Side-chain swaps in an antibody Fv modelled against KhpA

The target was the bacterial RNA-binding protein KhpA: MKELLHYIVEFLVDSPKEIQITEVKGEGTLILELAVKPDDIGKVIGREGQTVRAIRTILNAASGNTGKRVVLEILE

The starting Fv, with its heavy (H:) and light (L:) chains each numbered sequentially, was: VH: QVQLVQSGAEVKKPGSSVKVSCKVSGGNVKYFAVNWVRQAPGQGLEWMGRISPSSGETNYAQKFQGRVTITADESTSTAYMELSSLRSEDTAVYYCARLPITYGRAIWGQGTMVTVSS VL: DIQMTQSPSSLSASVGDRVTITCQASQDIFDMLNWYQHKPGKAPNLLISDADLLHTGVPSRFSGSGSGTHFTFTISSLQPEDIATYYCQHPLDYPRVTFGQGTKLEIK

Predicted structure:
């Protein structure tokens, strides 16, 4: 999951070296904490949230075998 | 662990300015955006603006553009919101906050009452 | 710009009642909706993210549902301490933050 998110975000940001992703396990959830350079946050979110909606859709689809809900937290 | 501690209540005259402080303890202003939200008596929550960590970029609600200035001082770990040309309708409780973008923890200051009266 | 419209503006209910508040978005926001509780004299408190995800420590009598443009917030059995104004909020008009106008909940 962490690697999938990193791969997607690499193509969205201008500063891919600043990408940091931490997995945090919760009760029945997996939280992916994403940090990027502040100037790149808007690129991850996209116009009217379109890009981050697509990212969340992919992550939830890919997590179907785990039985856990994947939650994306963008750190700022 | 992280807490936002705001300056005390203020009474101001119309036409003056107010500067409210928001100290980040257990962390630093350079690690997250600080938002400012107010609530006037009998009104809802109203977002005023924010300052981004590290870059210092600010974004203001259109309503406050030209009257609000949000700053941060990393050395004291304190954010500030200054509102100029005060009017009676600016009487409100002013909050600083870390607000999550998608999912995450919201952290709010205790609020600062600003009263604008002649 | 995305606008959030809450209904009703105010509500009176008895202890033990089921309370429902709705929030309408001006366009499709998927499930990206938060619910805040704001009690008099206190800072706002985030109860629910992503339409239906309760934050840790939030009592199970609180719930949320919906997607697209129509969302509901429910208190299954109203308690005296639930007196507050409740706000829906969409976080992704980034960098802007938009709150609904609020629903004031009172005890009869």
């Amino acid at each position: 999951m962490k690697e999938l998110l990193h791969y997607i975000v690499e193509f969205l940001v201008d500063s891919p070296k600043e990408i940091q992703i931490t997995e945090v396990k919760g009760e029945g959830t997996l939280i992916l904490e994403l940090a990027v350079k502040p100037d790149d946050i808007g690129k991850v979110i996209g116009r009217e949230g379109q890009t981050v909606r697509a990212i969340r859709t992919i992550l939830n689809a890919a997590s179907g075998n785990t039985g856990k809900r994947v939650v994306l937290e963008i750190l700022e | 662990q992280v807490q936002l501690v705001q300056s005390g209540a203020e009474v101001k005259k119309p036409g003056s300015s107010v500067k409210v402080s928001c100290k980040v303890s257990g962390g630093n202003v350079k690690y997250f955006a600080v938002n400012w939200v107010r609530q006037a008596p009998g009104q809802g929550l109203e977002w005023m603006g924010r300052i981004s960590p590290s870059s210092g970029e600010t974004n203001y609600a259109q309503k406050f553009q030209g009257r609000v200035t949000i700053t941060a001082d990393e050395s004291t770990s304190t954010a500030y919101m200054e509102l100029s040309s005060l009017r009676s309708e600016d009487t409100a409780v002013y909050y600083c906050a870390r607000l999550p973008i998608t999912y995450g923890r919201a952290i709010w200051g205790q609020g600062t009452m600003v009263t604008v009266s002649s | 710009d995305i606008q959030m419209t809450q209904s009703p503006s105010s509500l009176s209910a008895s202890v033990g009642d089921r309370v429902t508040i709705t929030c309408q978005a001006s366009q499709d926001i998927f499930d990206m909706l938060n619910w805040y509780q704001h009690k008099p004299g206190k800072a706002p408190n985030l109860l629910i993210s992503d339409a239906d995800l309760l934050h840790t420590g939030v009592p199970s009598r609180f719930s949320g549902s919906g997607s697209g443009t129509h969302f509901t917030f429910t208190i299954s059995s109203l308690q005296p301490e639930d007196i507050a104004t409740y706000y829906c909020q969409h976080p992704l008009d980034y960098p802007r933050v938009t709150f609904g106008q609020g629903t004031k909940l009172e005890i009869k």

Every structure and binding effect described here was computed, and none was measured.

The first variant made two swaps in CDR-L2, L:D52→W and L:L53→D. L:D52 had formed a salt bridge with R69 (unprefixed residues are the target's), and L:L53 had rested on R69 and V71, both on strands. It came out behind the starting design, which remained the reference, the best so far. The tryptophan found no steady partner, while the new aspartate paired with R69 but missed V71. Moving the charge probably did not make up for the lost hydrophobic contact.

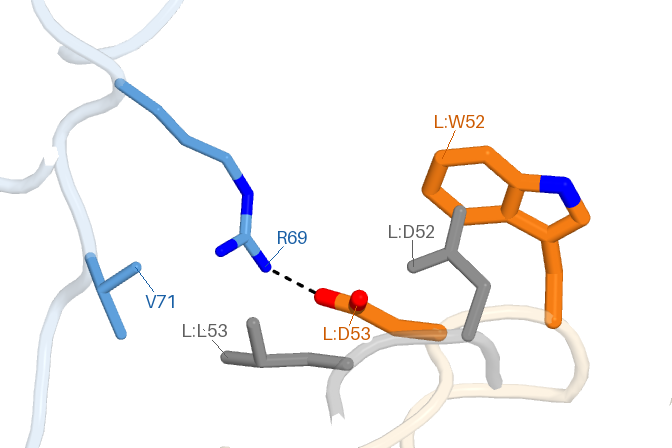
L:L53→D and L:D52→W beside R69 and V71, with old side chains gray, new ones orange and target residues blue. Throughout, dashed lines are the polar contacts of just the one model drawn; the text follows the consensus of the predictions, so the two can differ.

Next came H:V29→I, H:T102→S and L:P95→K. Only H:T102, in CDR-H3, had held a steady contact, lying against I74 and hydrogen bonding to the backbone of L72 and I74. Predicted binding was weaker. Serine merely grazed R56 and L72, and the other two stayed out of contact. Threonine's methyl group may help seat its hydroxyl against the strand.

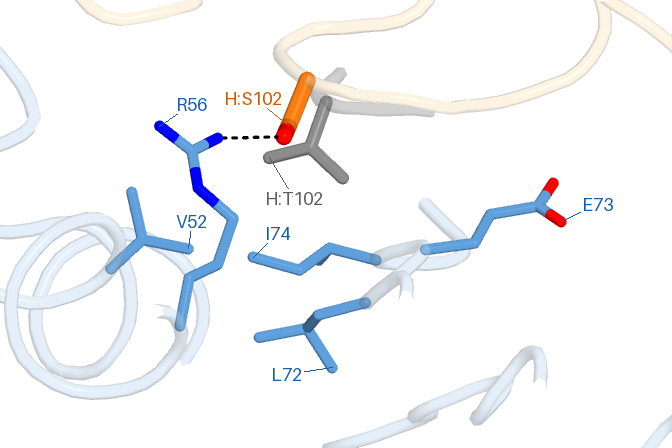
H:T102→S with V52, R56, L72, E73 and I74.

Variant 3 combined H:R50→Q, L:F30→E and L:D31→Y. H:R50 in CDR-H2 had a salt bridge to the target's terminal E76, and L:D31 in CDR-L1 had one to the helix residue R56; L:F30 brushed R53 and T57. This fell behind in the prediction. The pose shifted, with L:Y31 reaching N60 and R69, L:E30 skimming N60 and H:Q50 left unpartnered. The new contacts apparently could not replace the two original charge pairs.

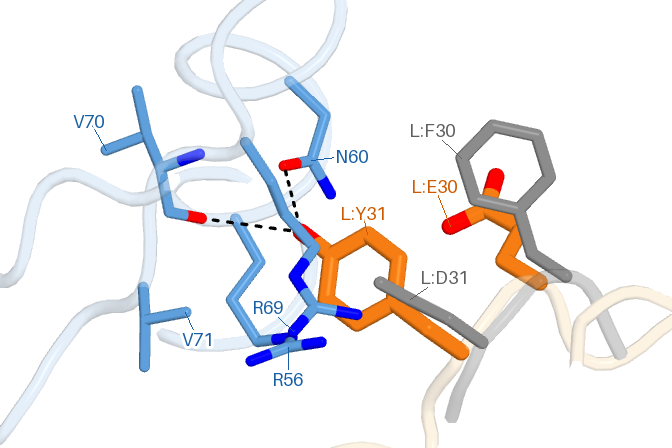
L:D31→Y and L:F30→E near R56, N60 and R69, with the old binder laid onto the new pose.

H:R50→K, L:D31→Q and L:D50→I then altered the bridge to E76 and both aspartates paired with R56. The variant was predicted to bind far more weakly. No reliable pose emerged, so there were no contacts to interpret, although leaving R56 without either acidic partner is a plausible cause.

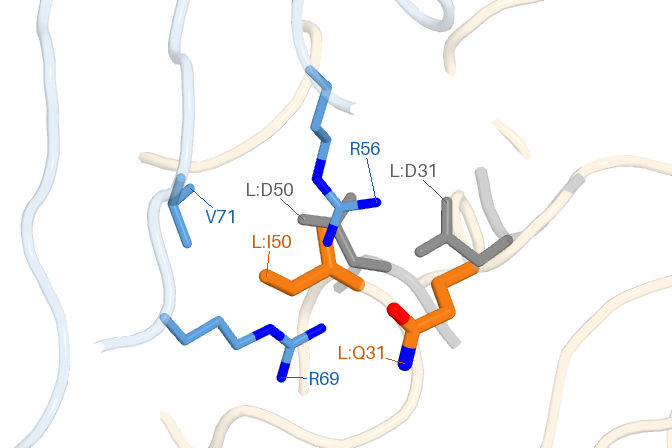
L:D50→I and L:D31→Q with R56, R69 and V71.

Variant 5 carried L:F30→Y, L:D50→E and L:D93→Q, replacing a light touch on R53 and T57, a salt bridge to R56 and a residue without steady contact. It came out ahead in the prediction and became the reference, with all three swaps carried forward. L:Y30 settled against R53, and L:E50 lay along R56 while bridging to both R56 and R69; L:Q93 stayed free. Glutamate's extra reach and the firmer ring contact may both have helped.

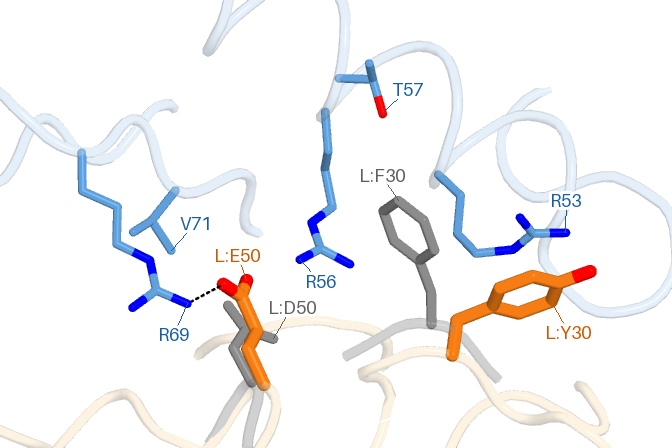
L:D50→E and L:F30→Y among R53, R56, T57, R69 and V71.

In variant 6 the swaps were H:Y31→F, H:R50→N and L:Y30→T. H:Y31, in CDR-H1, had grazed E76, H:R50 had paired with it, and L:Y30 had leaned on R53. The prediction put this far behind. H:F31 and L:T30 kept similar contacts, but H:N50 had none. H:R98 picked up a bridge to E76, which suggests that a charge supplied from elsewhere was no substitute for H:R50.

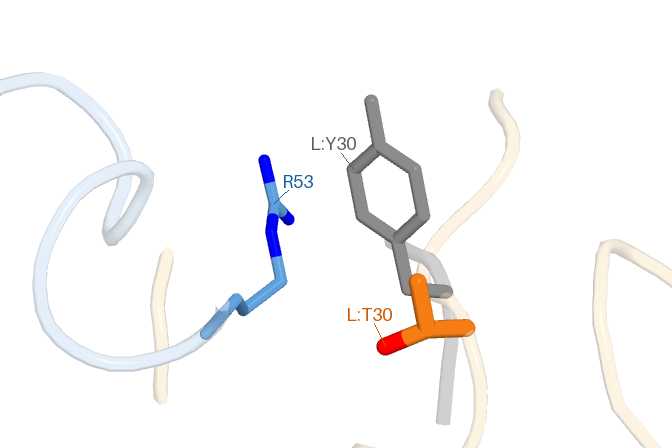
L:Y30→T beside R53.

H:P53→L, L:M32→H and L:L53→I followed. In the reference, H:P53 sat against E76, L:M32 only skimmed R53 and R56, and L:L53 touched V71. The variant was predicted to bind more tightly and took over as the reference, all three swaps included. L:H32 hydrogen bonded to R53 and L:I53 covered both R69 and V71, while H:L53 lost contact. Elsewhere H:K30 gained a salt bridge to E18, and L:E50 lost its bridge to R69. A polar ring plausibly suited the arginine better than methionine had, though no swap was isolated.

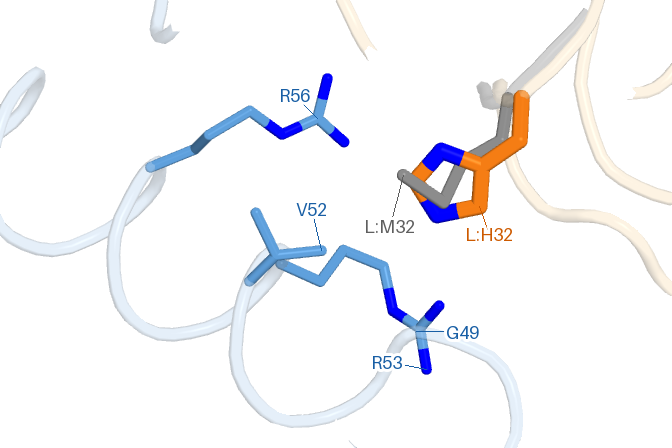
L:M32→H with G49, V52, R53 and R56.

Variant 8 paired H:Y103→E with L:Y30→F. The first tyrosine, in CDR-H3, had covered the strand residues I31 and V71, and the second had lain on R53. Binding was predicted to be far weaker. H:E103 bridged to R56 and contacted V71 and L72 but left I31. L:F30 stayed on R53, although L:H32 lost its hydrogen bond there. A charged group was probably a poor replacement for a ring on this hydrophobic patch.

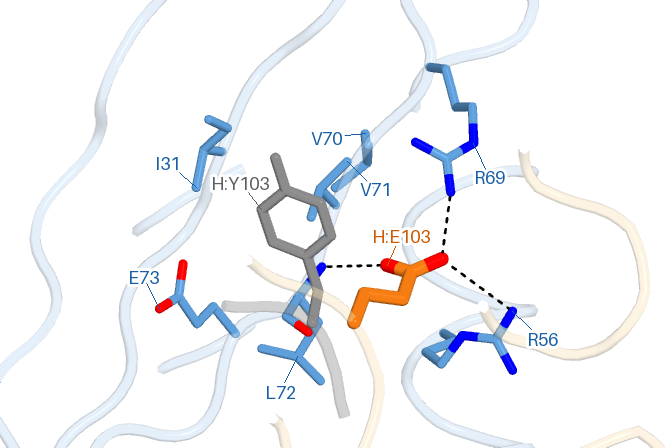
H:Y103→E with I31, R56, V71 and L72.

The ninth variant used L:Y30→A, L:E50→D and L:I53→P, at residues that had engaged R53, R56, and the R69 and V71 pair, respectively. It trailed the reference in the prediction. Alanine still touched R53 and aspartate still bridged to R56, but proline missed V71. The L:H32 hydrogen bond and the L:D52 salt bridge also disappeared, so the smaller side chains may have supported their neighbours less well.

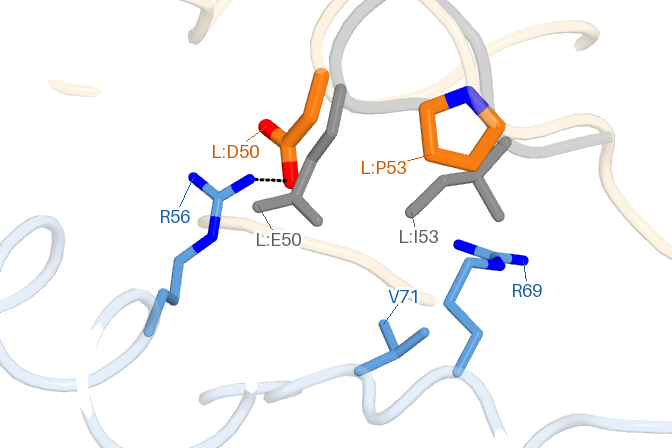
L:E50→D and L:I53→P beside R56, R69 and V71.

Variant 10 brought together H:Y31→N, H:Y103→S and L:D31→N. H:Y31 had been resting on A35 and V36, with a backbone hydrogen bond to E76; H:Y103 had covered I31 and V71, and L:D31 had paired with R56. It came out far behind in the prediction. H:N31 and H:S103 made only hydrogen bonds to the backbone of V36 and L72, respectively, and L:N31 hardly reached R56. Giving up two aromatic surfaces and a charge pair probably outweighed those bonds.

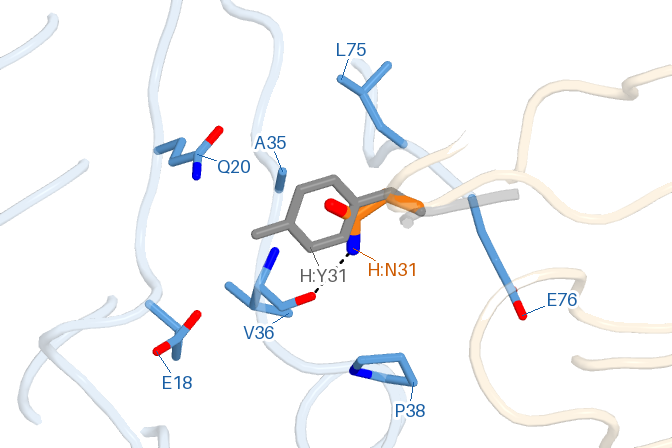
H:Y31→N near A35, V36, P38 and E76.

Then came H:E57→T in CDR-H2 and L:P91→N in CDR-L3. H:E57 had sat close to the similarly charged D39, and L:P91 had no steady partner. Predicted binding was tighter, and the variant became the reference with both swaps. Neither new residue held a target contact, while L:L92 moved from I45 to E48. Relief of charge repulsion is a likely explanation, although the proline swap could also have contributed by changing its loop.

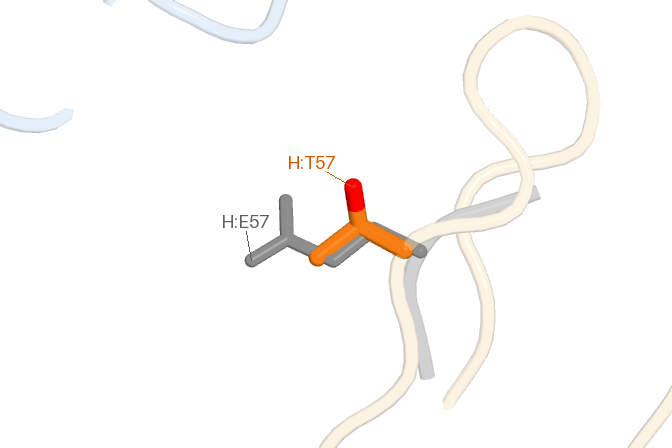
H:E57→T, with no target residue close enough to be drawn.

Variant 12 tried H:I101→V, L:E50→L and L:I53→Y. H:I101 had nestled against I41 and I45 of a helix, along with I74 and E76; L:E50 had bridged to R56, and L:I53 had covered R69 and V71. It came out about level in the prediction, and the reference stood. Valine kept only I45 and I74, and leucine made just glancing contacts. Tyrosine, however, retained R69 and V71 and added packing and a hydrogen bond with T29. Gains and losses may have cancelled, and the L:E50 charge appeared dispensable here, with L:D31 still in place.

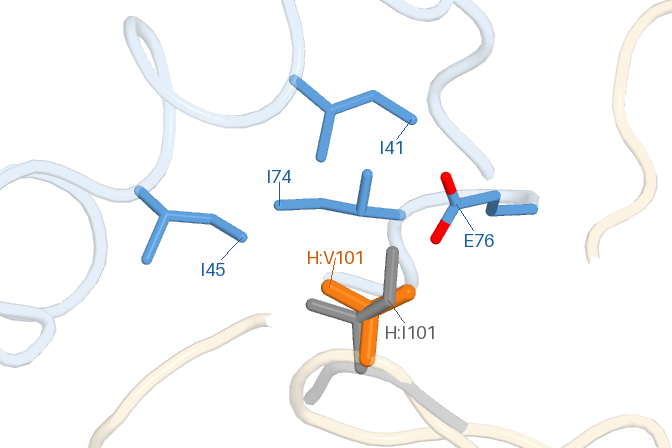
H:I101→V with I41, I45, I74 and E76.

H:T102→S, H:Y103→K and L:L92→I made up variant 13. The old residues had contacted the L72 and I74 stretch, the I31 and V71 patch, and the loop residue E48, respectively. The prediction was for far weaker binding. Serine kept a hydrogen bond to L72 but lost I74, lysine kept only V71, and isoleucine stayed on E48. The likely cost was a looser CDR-H3 grip on the strands; like glutamate and serine before it, lysine at H:103 left I31 uncovered.

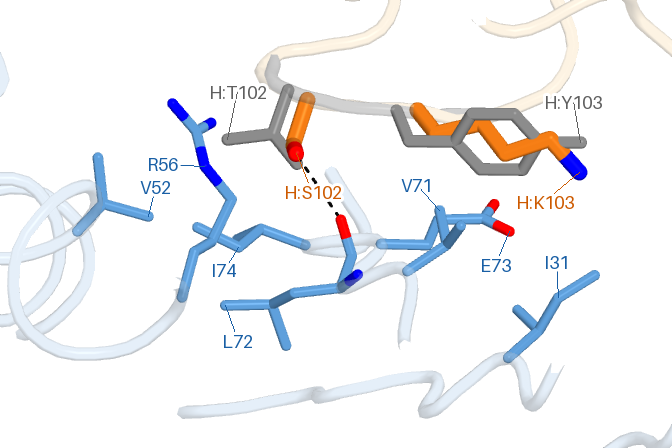
H:Y103→K and H:T102→S with I31, V71, L72 and I74.

Variant 14 introduced H:R50→V, H:R98→I and L:L92→V. Both arginines had held E76, H:R50 by a salt bridge and H:R98 by a hydrogen bond to its backbone, while L:L92 lay on E48. This one was predicted to bind more weakly. L:V92 preserved its contact, but neither heavy-chain replacement engaged the target steadily, and H:K30 lost its bridge to E18. Nonpolar side chains presumably had little to offer the acidic chain end.

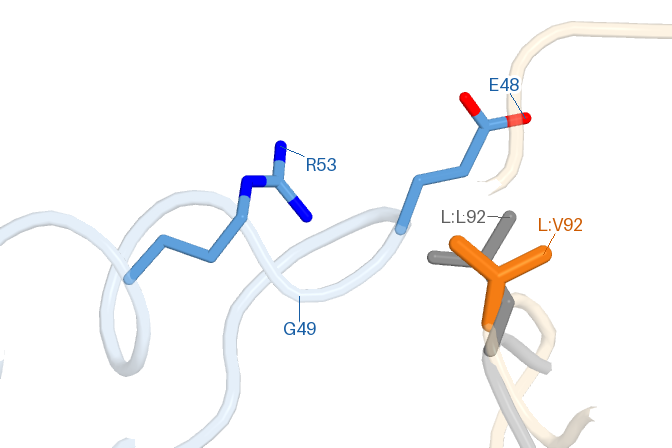
L:L92→V beside E48, G49 and R53.

L:I53→Q and L:L92→G next changed the residue covering R69 and V71 and the one lying on E48. The pair finished behind in the prediction. Glutamine hydrogen bonded to R69 but abandoned V71, glycine scarcely touched E48, and L:D52 lost its salt bridge. As with aspartate at L:53, a polar link to R69 seemed a poor trade for hydrophobic cover.

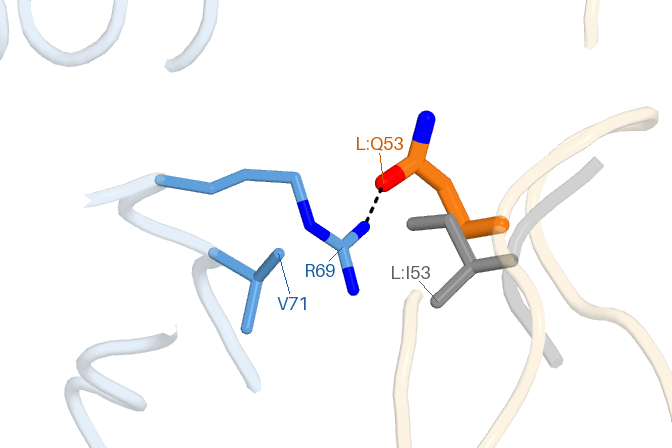
L:I53→Q beside R69 and V71.

Variant 16 combined H:R50→T, L:Y30→W and L:I53→F, whose predecessors had bridged to E76, leaned on R53, and covered R69 and V71. The prediction placed it behind the reference. Both rings maintained the old contacts, and phenylalanine added T29. H:T50 had no partner, however, and the H:K30 bridge to E18 vanished, so the loss more probably arose in the heavy chain.

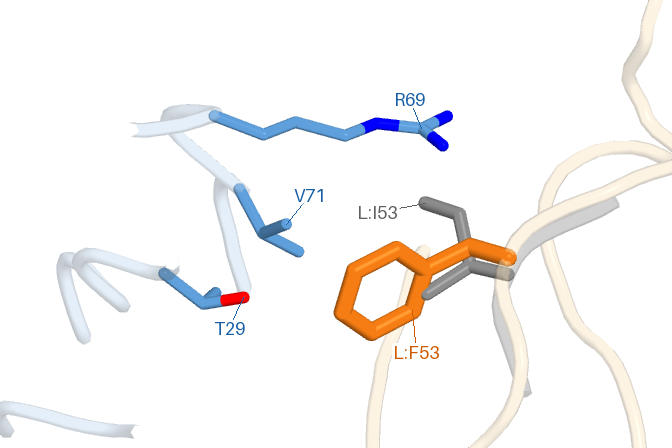
L:I53→F with T29, R69 and V71.

Variant 17 placed H:I101→L, H:T102→D and H:R105→P in CDR-H3. H:I101 had touched I41, I45, I74 and E76, H:T102 had hydrogen bonded to the L72 and I74 backbone, and H:R105 had grazed E73. It was predicted to bind far more weakly. Leucine lost I41, and proline still only grazed E73. Aspartate gave up the backbone bonds for contact with V52 and a bridge to R56, which probably could not replace threonine's fit against the strand.

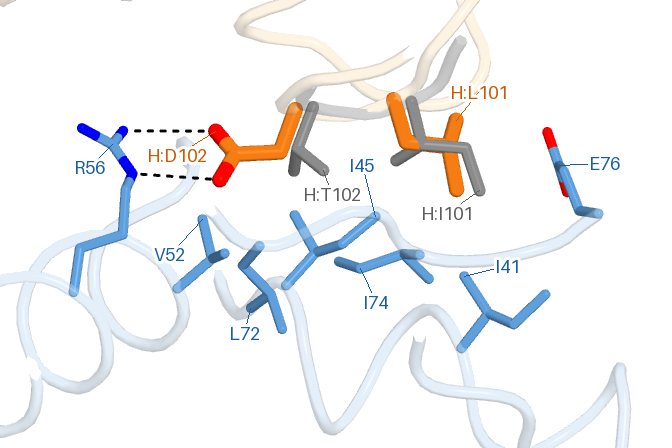
H:I101→L and H:T102→D with I41, I45, V52, R56, L72 and I74.

The best design overall was variant 11, which came out far ahead of the start in the prediction and had a confidently modelled interface. It carried H:P53→L, H:E57→T, L:F30→Y, L:M32→H, L:D50→E, L:L53→I, L:P91→N and L:D93→Q.

Its sequence was: VH: QVQLVQSGAEVKKPGSSVKVSCKVSGGNVKYFAVNWVRQAPGQGLEWMGRISLSSGTTNYAQKFQGRVTITADESTSTAYMELSSLRSEDTAVYYCARLPITYGRAIWGQGTMVTVSS VL: DIQMTQSPSSLSASVGDRVTITCQASQDIYDHLNWYQHKPGKAPNLLISEADILHTGVPSRFSGSGSGTHFTFTISSLQPEDIATYYCQHNLQYPRVTFGQGTKLEIK

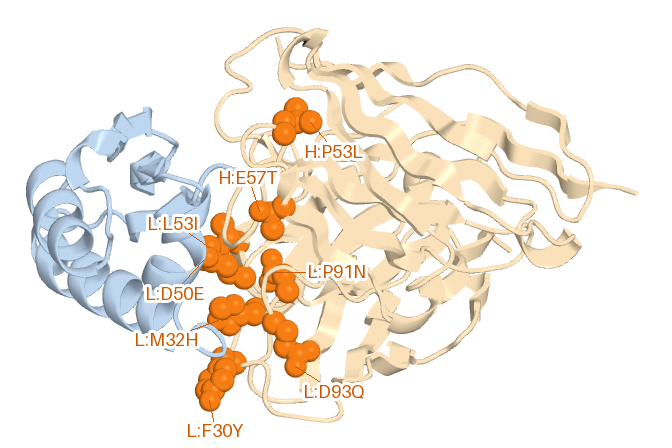
The whole final complex, with the target pale blue, the binder pale orange and side chains that differ from the start as orange spheres.

Because swaps always came in groups, the lessons rest on recurring patterns. The predictions favored a snug CDR-H3 core: a branched hydrophobic residue at H:101 against I45 and I74, threonine at H:102 bonded to the strand backbone, and tyrosine at H:103 over I31 and V71. L:Y94 added cover on I41 and I45. Around that core they favored complementary charge, with H:R50 facing E76, supported by H:R98, and L:D31 and L:D52 facing R56 and R69. The best design also set L:Y30 and the hydrogen-bonding L:H32 against R53, and L:E50 against R56, though that last charge seemed negotiable. L:53 did best with a hydrophobic or aromatic side chain reaching V71.

The predictions disfavored replacing H:R50, H:T102, H:Y103 or L:D31, since every variant that did so fell behind. They also argued against leaving an acid near D39, and against trading hydrophobic cover on the strands for one more salt bridge or hydrogen bond.